# A helical minibinder on the acidic face of a ClbS/DfsB protein

An acidic surface poses a problem for any binder. Carboxylates are costly to strip of water unless they gain new polar partners, yet the hydrophobic side chains among them are hard to cover without burying some of that charge. The target here, a ClbS/DfsB family four-helix bundle protein from Chloroflexota, presents this mixture along its helices.

Target sequence: MNISQILADIHALEEELLSLERKYGIRSETFYAAYSNGEEPENDDWVLDFSEWASVYKTWLERQSQYRDEVQRIQRNRPSLSGLIRVSGA

Starting binder, 65 residues: LRELLREVEEEFRALIASWQSFVSRLYSNLSAELARSAVQDVRPTMERKVAAFEREIDELKRLLA

Structure prediction before any mutation:
Amino acid sequence: MNISQILADIHALEEELLSLERKYGIRSETFYAAYSNGEEPENDDWVLDFSEWASVYKTWLERQSQYRDEVQRIQRNRPSLSGLIRVSGA
Amino acid sequence: LRELLREVEEEFRALIASWQSFVSRLYSNLSAELARSAVQDVRPTMERKVAAFEREIDELKRLLA
């Protein structure tokens, strides 16, 4: 994936995370820590949402790592901010 | 018993509808790769809920037969 595609994925995942954070009133990191420790949803209506939330957050972490790696790869050859910036127009 | 069966069947239909809406929303909001990955991650949970509903419905139908 190129850096622009990785960033677009990060933004789309963040929109999904924000929607879930607003719905359930907690930050994704807090949710994921509890969920990863085996906490089960108390309400059956939450089961699919919590499963999605964990999946999306884990993918967001993976994309964050990919972004970091791709930045390092680009900057090894040309360590400047100009080599990273993507401006879509006016 | 017959009323309970009807209520469980209504809940099952609602689950199926919510799954369809969930899948549609993911493909609308995420790239095809990300949507497919999220659907695959959530699918085992959905399948467990479906199986639980099917067992309950089958049991109620046996009791009513």

All structures and outcomes here come from prediction, with nothing measured in a laboratory.

The binder has two helices joined by a loop. From helix 1, Arg25 forms salt bridges with target Glu16 and Glu52. Leu30 in the loop and Leu34 just beyond it meet target Leu13, and helix 2 continues past target Ser55, Ser51 and Leu48 to Asp44. Every mutation is in the binder, and each candidate is made from and compared with the reference, the best design so far.

## The margins of the interface

The first candidate, L15I/A38S, comes out far behind in the prediction. In the reference, Leu15 on helix 1 grazes target Leu48, and Ala38 on helix 2 grazes target Ser55. With a branch near the backbone at one position and a hydroxyl at the other, the binder cannot be placed reliably. Either mutation could be responsible.

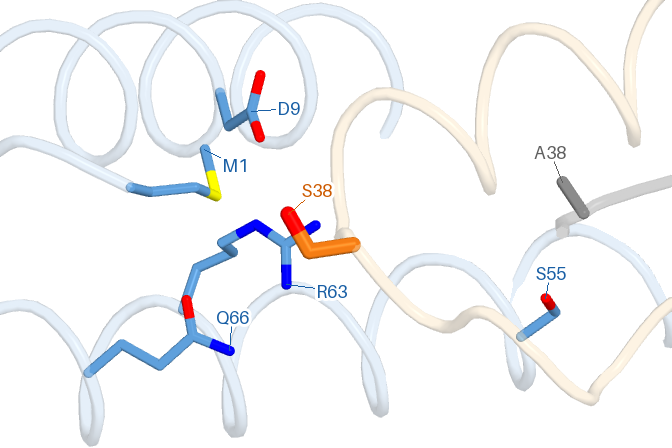
A38S overlaid on the reference pose, with the old side chain gray, the new one orange and target residues, including Ser55 and Arg63, blue. Each close-up shows one of several predicted models, with close polar atoms joined by dashes; only those that persist from model to model count as bonds in the text.

S31D, in the loop, is computed to be strongly unfavorable. The serine lies at the edge of target Asp9, and the aspartate candidate has no dependable binding mode. Repulsion between neighboring carboxylates is a plausible cause.

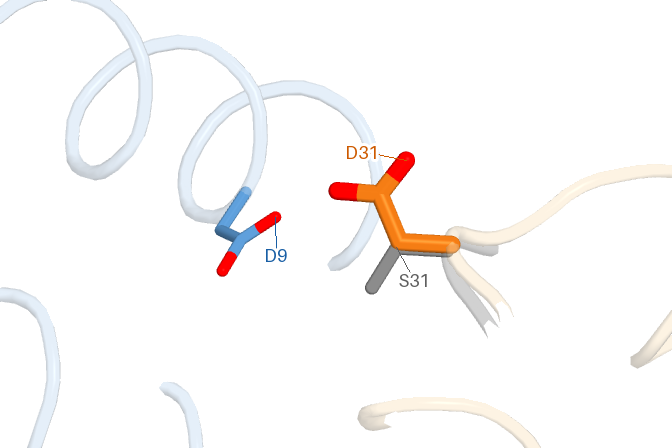
S31D overlaid on the reference pose beside target Asp9.

## Along the target from Asp44 to Glu52

K49R comes out level with the reference. On helix 2, Lys49 forms a salt bridge with target Asp44 and rests against Val47. Arginine retains the charge but only brushes both, which suggests that the close ion pair contributes little. Like other ties, this mutation is not carried forward.

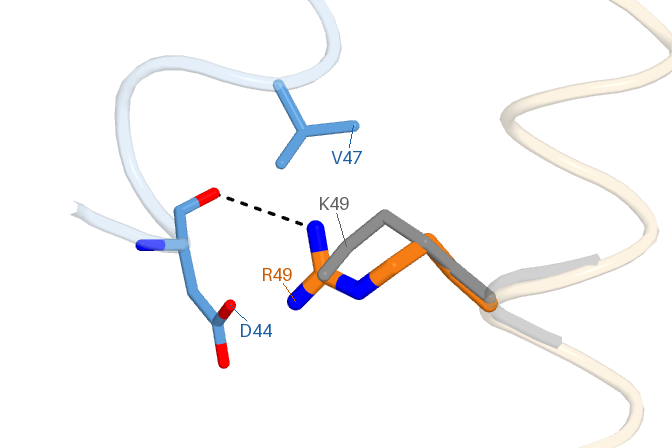
K49R with target Asp44 and Val47.

On helix 1, F22D is computed to be about neutral. The phenyl ring lies against target Glu52, whereas the aspartate finds no lasting partner and the binder docks differently. The tie therefore does not show that an acid suits the ring's original site.

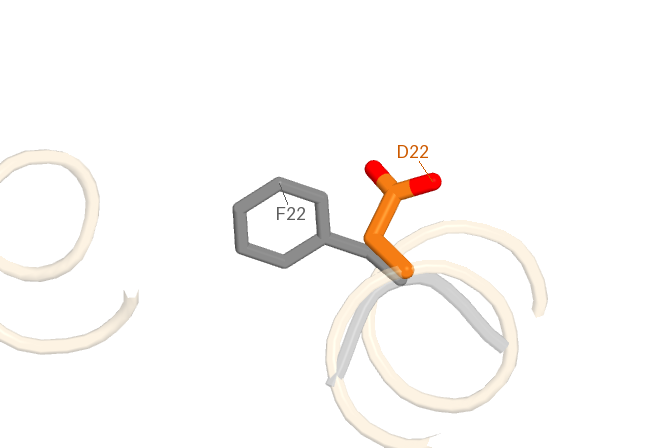
F22D, with the old binder overlaid on the new pose.

L15R falls far behind in the prediction. The light contact between Leu15 and target Leu48 gives way to a complex with no well-defined arrangement. Although the target is acidic, this spot appears to suit leucine better than a long, charged side chain.

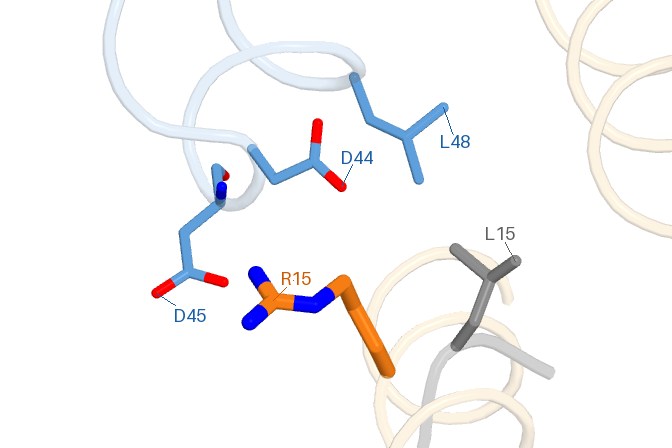
L15R overlaid on the reference pose near target Asp44, Asp45 and Leu48.

The helix 2 pair M46I/E54Q leaves the prediction essentially unchanged. Isoleucine covers target Leu48 as methionine does, and position 54 has no steady partner in either form. Binder Leu30 loses its contact with target Leu13, and binder Val42 its contact with target Glu52, at no evident net cost.

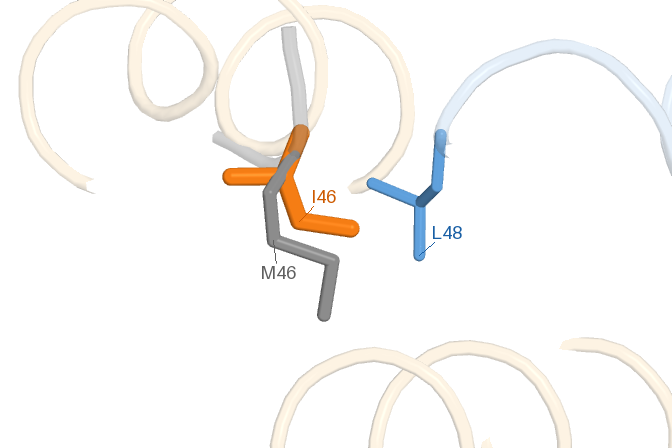
M46I with target Leu48.

E33D/M46V also comes out even. Glu33, early in helix 2, just reaches target Arg63, and the shorter aspartate does not. The binder shifts and its Leu30 leaves target Leu13, but Val46 stays against target Leu48. Position 46 seems to accept several hydrophobic shapes.

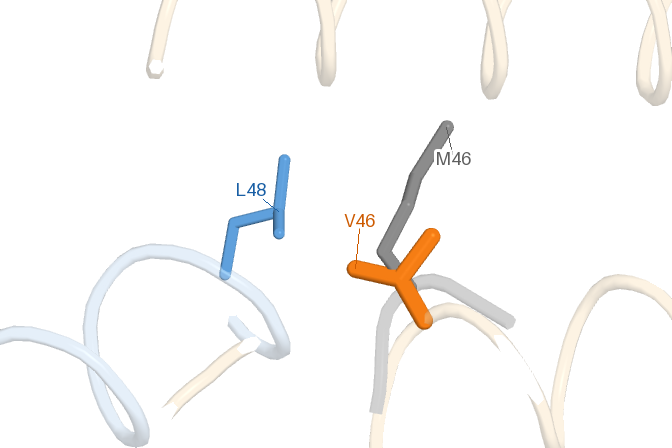
M46V with target Leu48.

F22H is computed to be highly unfavorable. Replacing the phenyl ring over target Glu52 with a smaller, polar imidazole leaves the binder's placement uncertain. Lost hydrophobic surface is an incomplete explanation, since aspartate here ties by way of another pose. The contacts do not account for the difference.

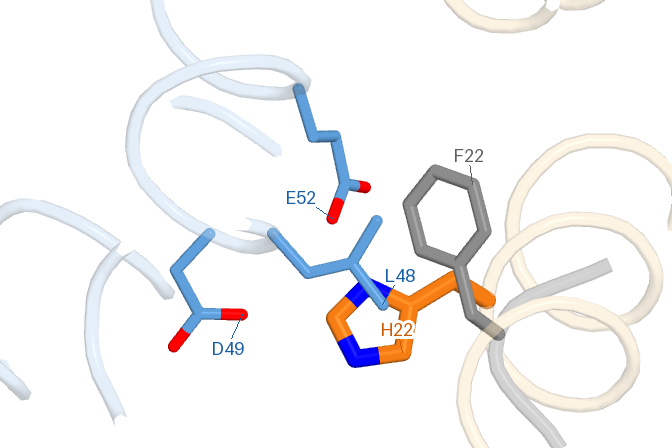
F22H with target Leu48, Asp49 and Glu52.

With V42T, the candidate comes out far behind in the prediction. Val42, in the middle of helix 2, sits against target Ser51 and Glu52, and no convincing complex emerges with threonine. The two side chains are almost the same shape, so the likely cost is a hydroxyl where a methyl group fits.

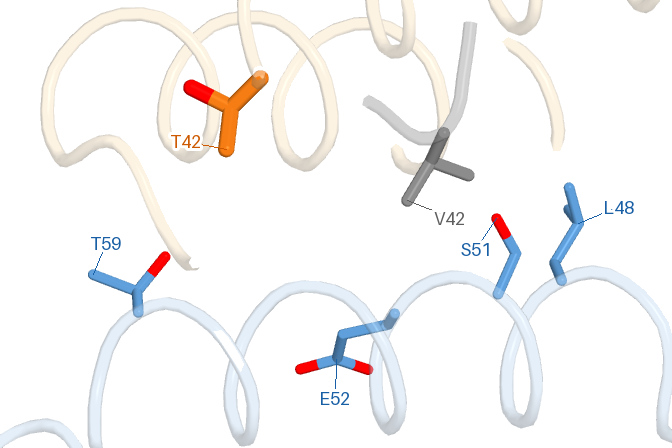
V42T overlaid on the reference pose near target Leu48, Ser51 and Glu52.

## The loop and the flanking helices

The loop mutation L30H is computed to be unfavorable by a wide margin. Leucine covers target Ala12, Leu13 and Glu16, while histidine keeps only Glu16 and adds a hydrogen bond to target Glu52. Binder Leu34 gains contact with target Thr59, but binder Asn29, Val42 and Met46 lose their links to target Glu16, Glu52 and Leu48, respectively. The new hydrogen bond apparently cannot repay the packing lost across the interface.

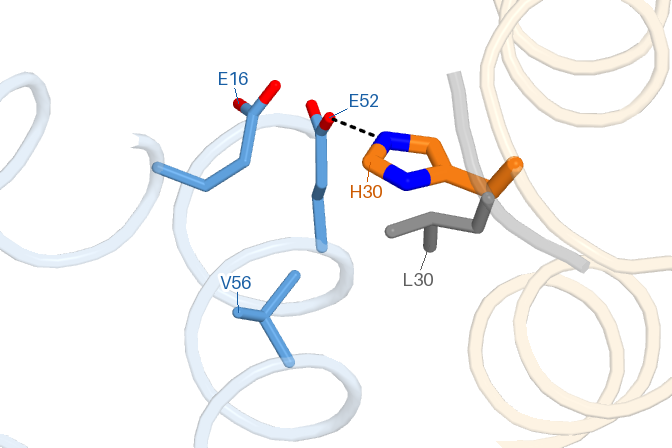
L30H with target Glu16, Glu52 and Val56, the old binder overlaid on the new pose.

E7R makes no appreciable difference to the prediction. Neither side chain at this helix 1 position engages the target, which probably explains why reversing the charge is tolerated.

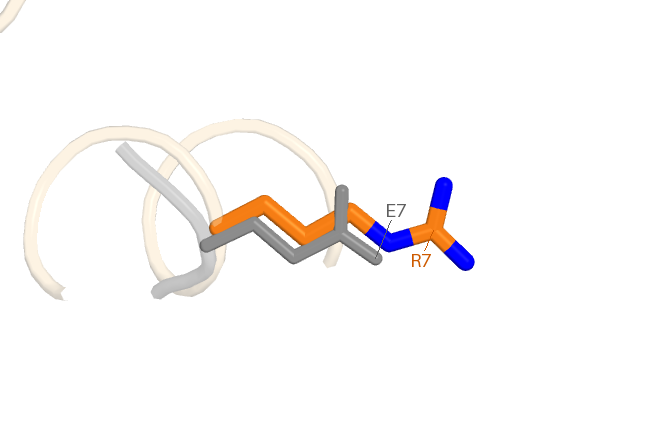
E7R, with no target residue close enough to draw.

K49L comes out level as well. Leucine gives up both the salt bridge to target Asp44 and the contact with Val47, and the binder adopts another pose. Lys49 may help select an orientation without being essential to predicted binding.

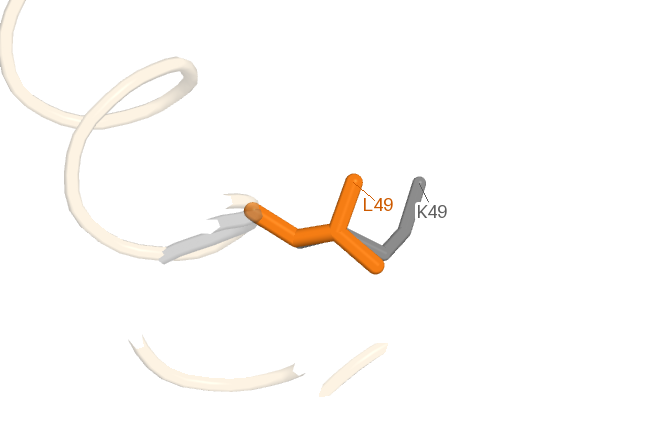
K49L, with the old binder overlaid on the new pose.

The prediction puts E33L far behind. Glutamate's contact with target Arg63 is marginal, yet the leucine candidate cannot be docked with confidence. Because the earlier candidate carrying aspartate loses that contact and still ties, polarity or negative charge may matter more here than the contact itself.

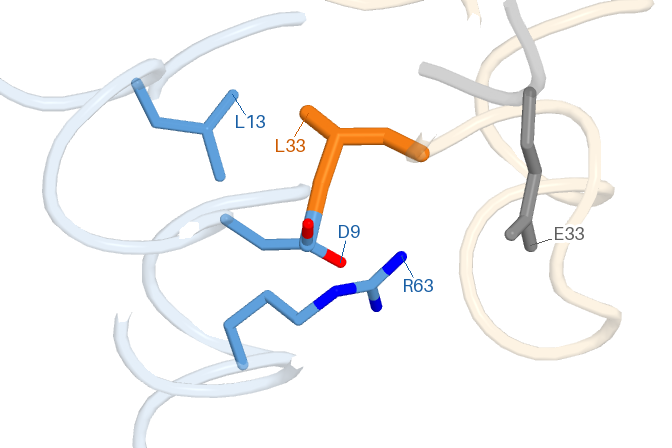
E33L with target Asp9, Leu13 and Arg63.

L26A/S31A is computed to be very unfavorable. Leu26 on helix 1 skims target Glu16 and Glu52, and Ser31 skims target Asp9. Trimming both to alanine removes nonpolar bulk and a hydroxyl, and no reliable complex remains. The two losses cannot be separated.

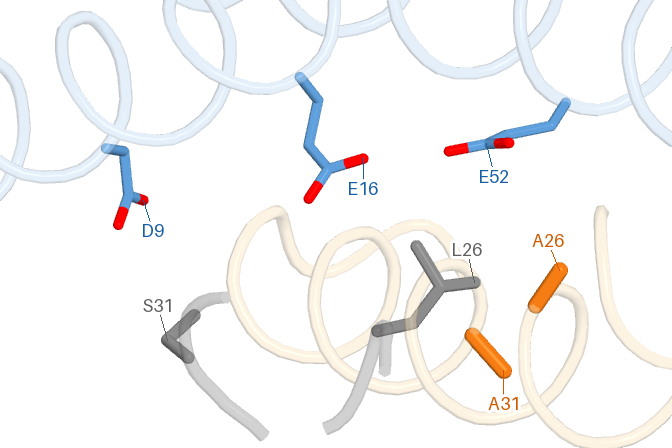
L26A/S31A overlaid on the reference pose near target Asp9, Glu16 and Glu52.

## The binding face of helix 2

M46F comes out ahead in the prediction. Phenylalanine lies against target Leu48, just as methionine does. Since the candidates with isoleucine and valine only tie, the broad, rigid ring may cover that leucine better than an aliphatic chain can. This candidate replaces the starting design as the reference.

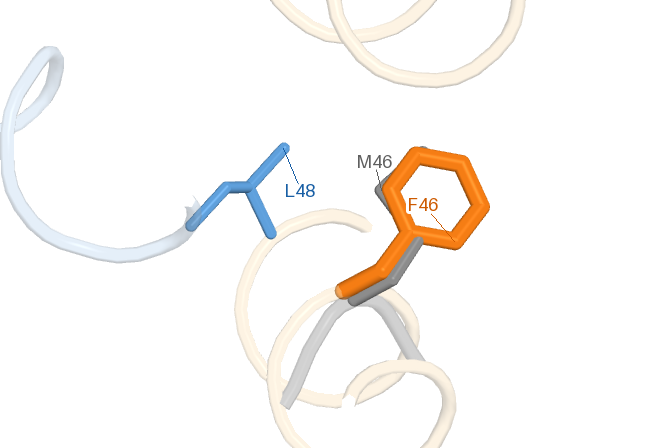
M46F with target Leu48.

Added to that reference, L15Y/V42H is computed to be strongly unfavorable. Before the change, Leu15 rests on target Leu48, and Val42 on target Ser51 and Glu52. Afterward the binder has no trustworthy position. Larger, more polar rings may fit poorly at either site, in keeping with the sensitivity of both to earlier single mutations.

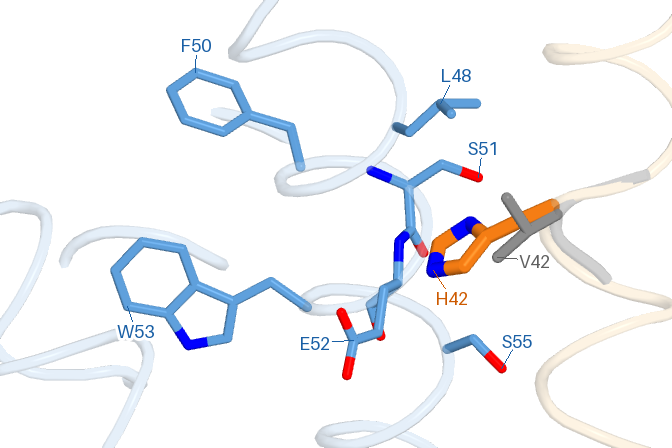
V42H overlaid on the reference pose near target Leu48, Ser51, Glu52 and Ser55.

Q20E/L34T comes out far ahead in the prediction and becomes the reference. Position 20 on helix 1 makes no lasting contact before or after. Early in helix 2, Leu34 lies against target Asp9 and Leu13, whereas threonine nestles against target Asp9 and Arg63 and hydrogen bonds to both. A hydroxyl can both donate and accept, which suits a site between an acid and a base.

Contacts also change elsewhere. Binder Trp19, Phe22 and Leu26 settle against target Leu48, Val56 and Glu16, respectively. Binder Arg25 loses its salt bridge to target Glu52, and binder Asn29 and Leu30 release target Glu16. Threonine's hydrogen bonds offer a plausible explanation for the gain, but neither mutation is tested alone, so the credit belongs to the pair.

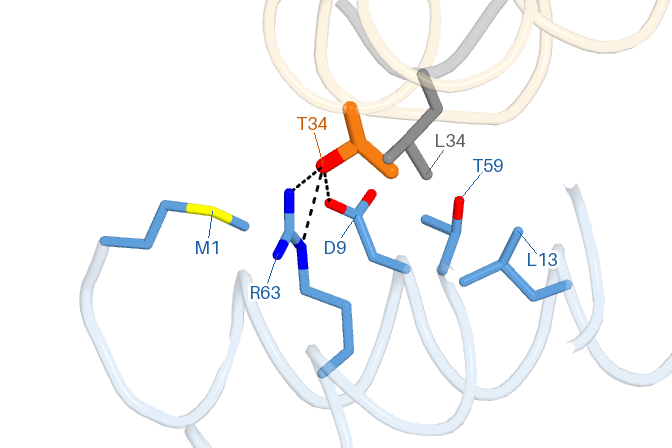
L34T with target Asp9, Leu13, Thr59 and Arg63.

## The interface as a whole

The best design carries Q20E/L34T/M46F. It comes out far ahead of the start in the prediction, with a confidently modelled interface.

Final sequence: LRELLREVEEEFRALIASWESFVSRLYSNLSAETARSAVQDVRPTFERKVAAFEREIDELKRLLA

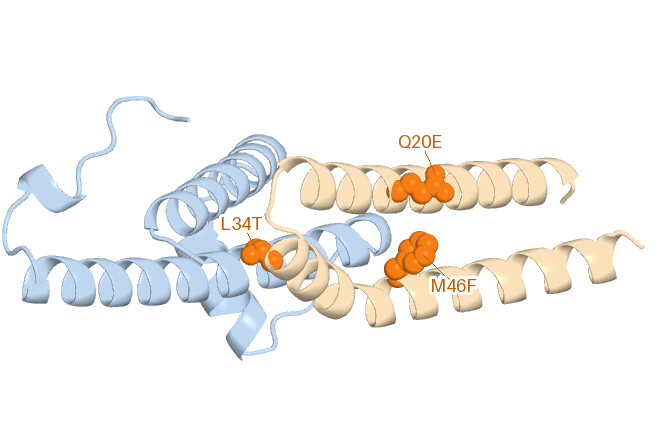
The final complex, with the target pale blue, the binder pale orange and the side chains of Q20E/L34T/M46F as orange spheres.

The predictions favor hydrophobic cover at two places on this target. Target Leu48 gathers binder Leu15, Trp19, Thr45 and Phe46, with phenylalanine the best residue tried at 46. Target Ala12 and Leu13 take the loop's Leu30. Between these patches, the modelled pose favors nonpolar side chains even beside an acid: binder Val42 meets target Ser51 and Glu52, and binder Phe22 meets target Glu52 and Val56.

Around that packing, the favored design supplies well-placed polar partners. The small hydroxyl side chains of binder Ser31 and Thr34 hydrogen bond to target Asp9, with Thr34 also reaching target Arg63. Binder Asp41 engages target Ser55 and Lys58, and binder Arg25 pairs with target Glu16. The salt bridge from binder Lys49 to target Asp44 appears replaceable, at least in the starting design.

On the binder, the predictions argue against an acid at 31, arginine at 15, histidine at 22 or 30, leucine at 33 and even a modestly polar replacement for Val42. They favor keeping the nonpolar contacts intact and matching each polar group to its immediate neighbors, while the positive charges added in these candidates bring no computed benefit.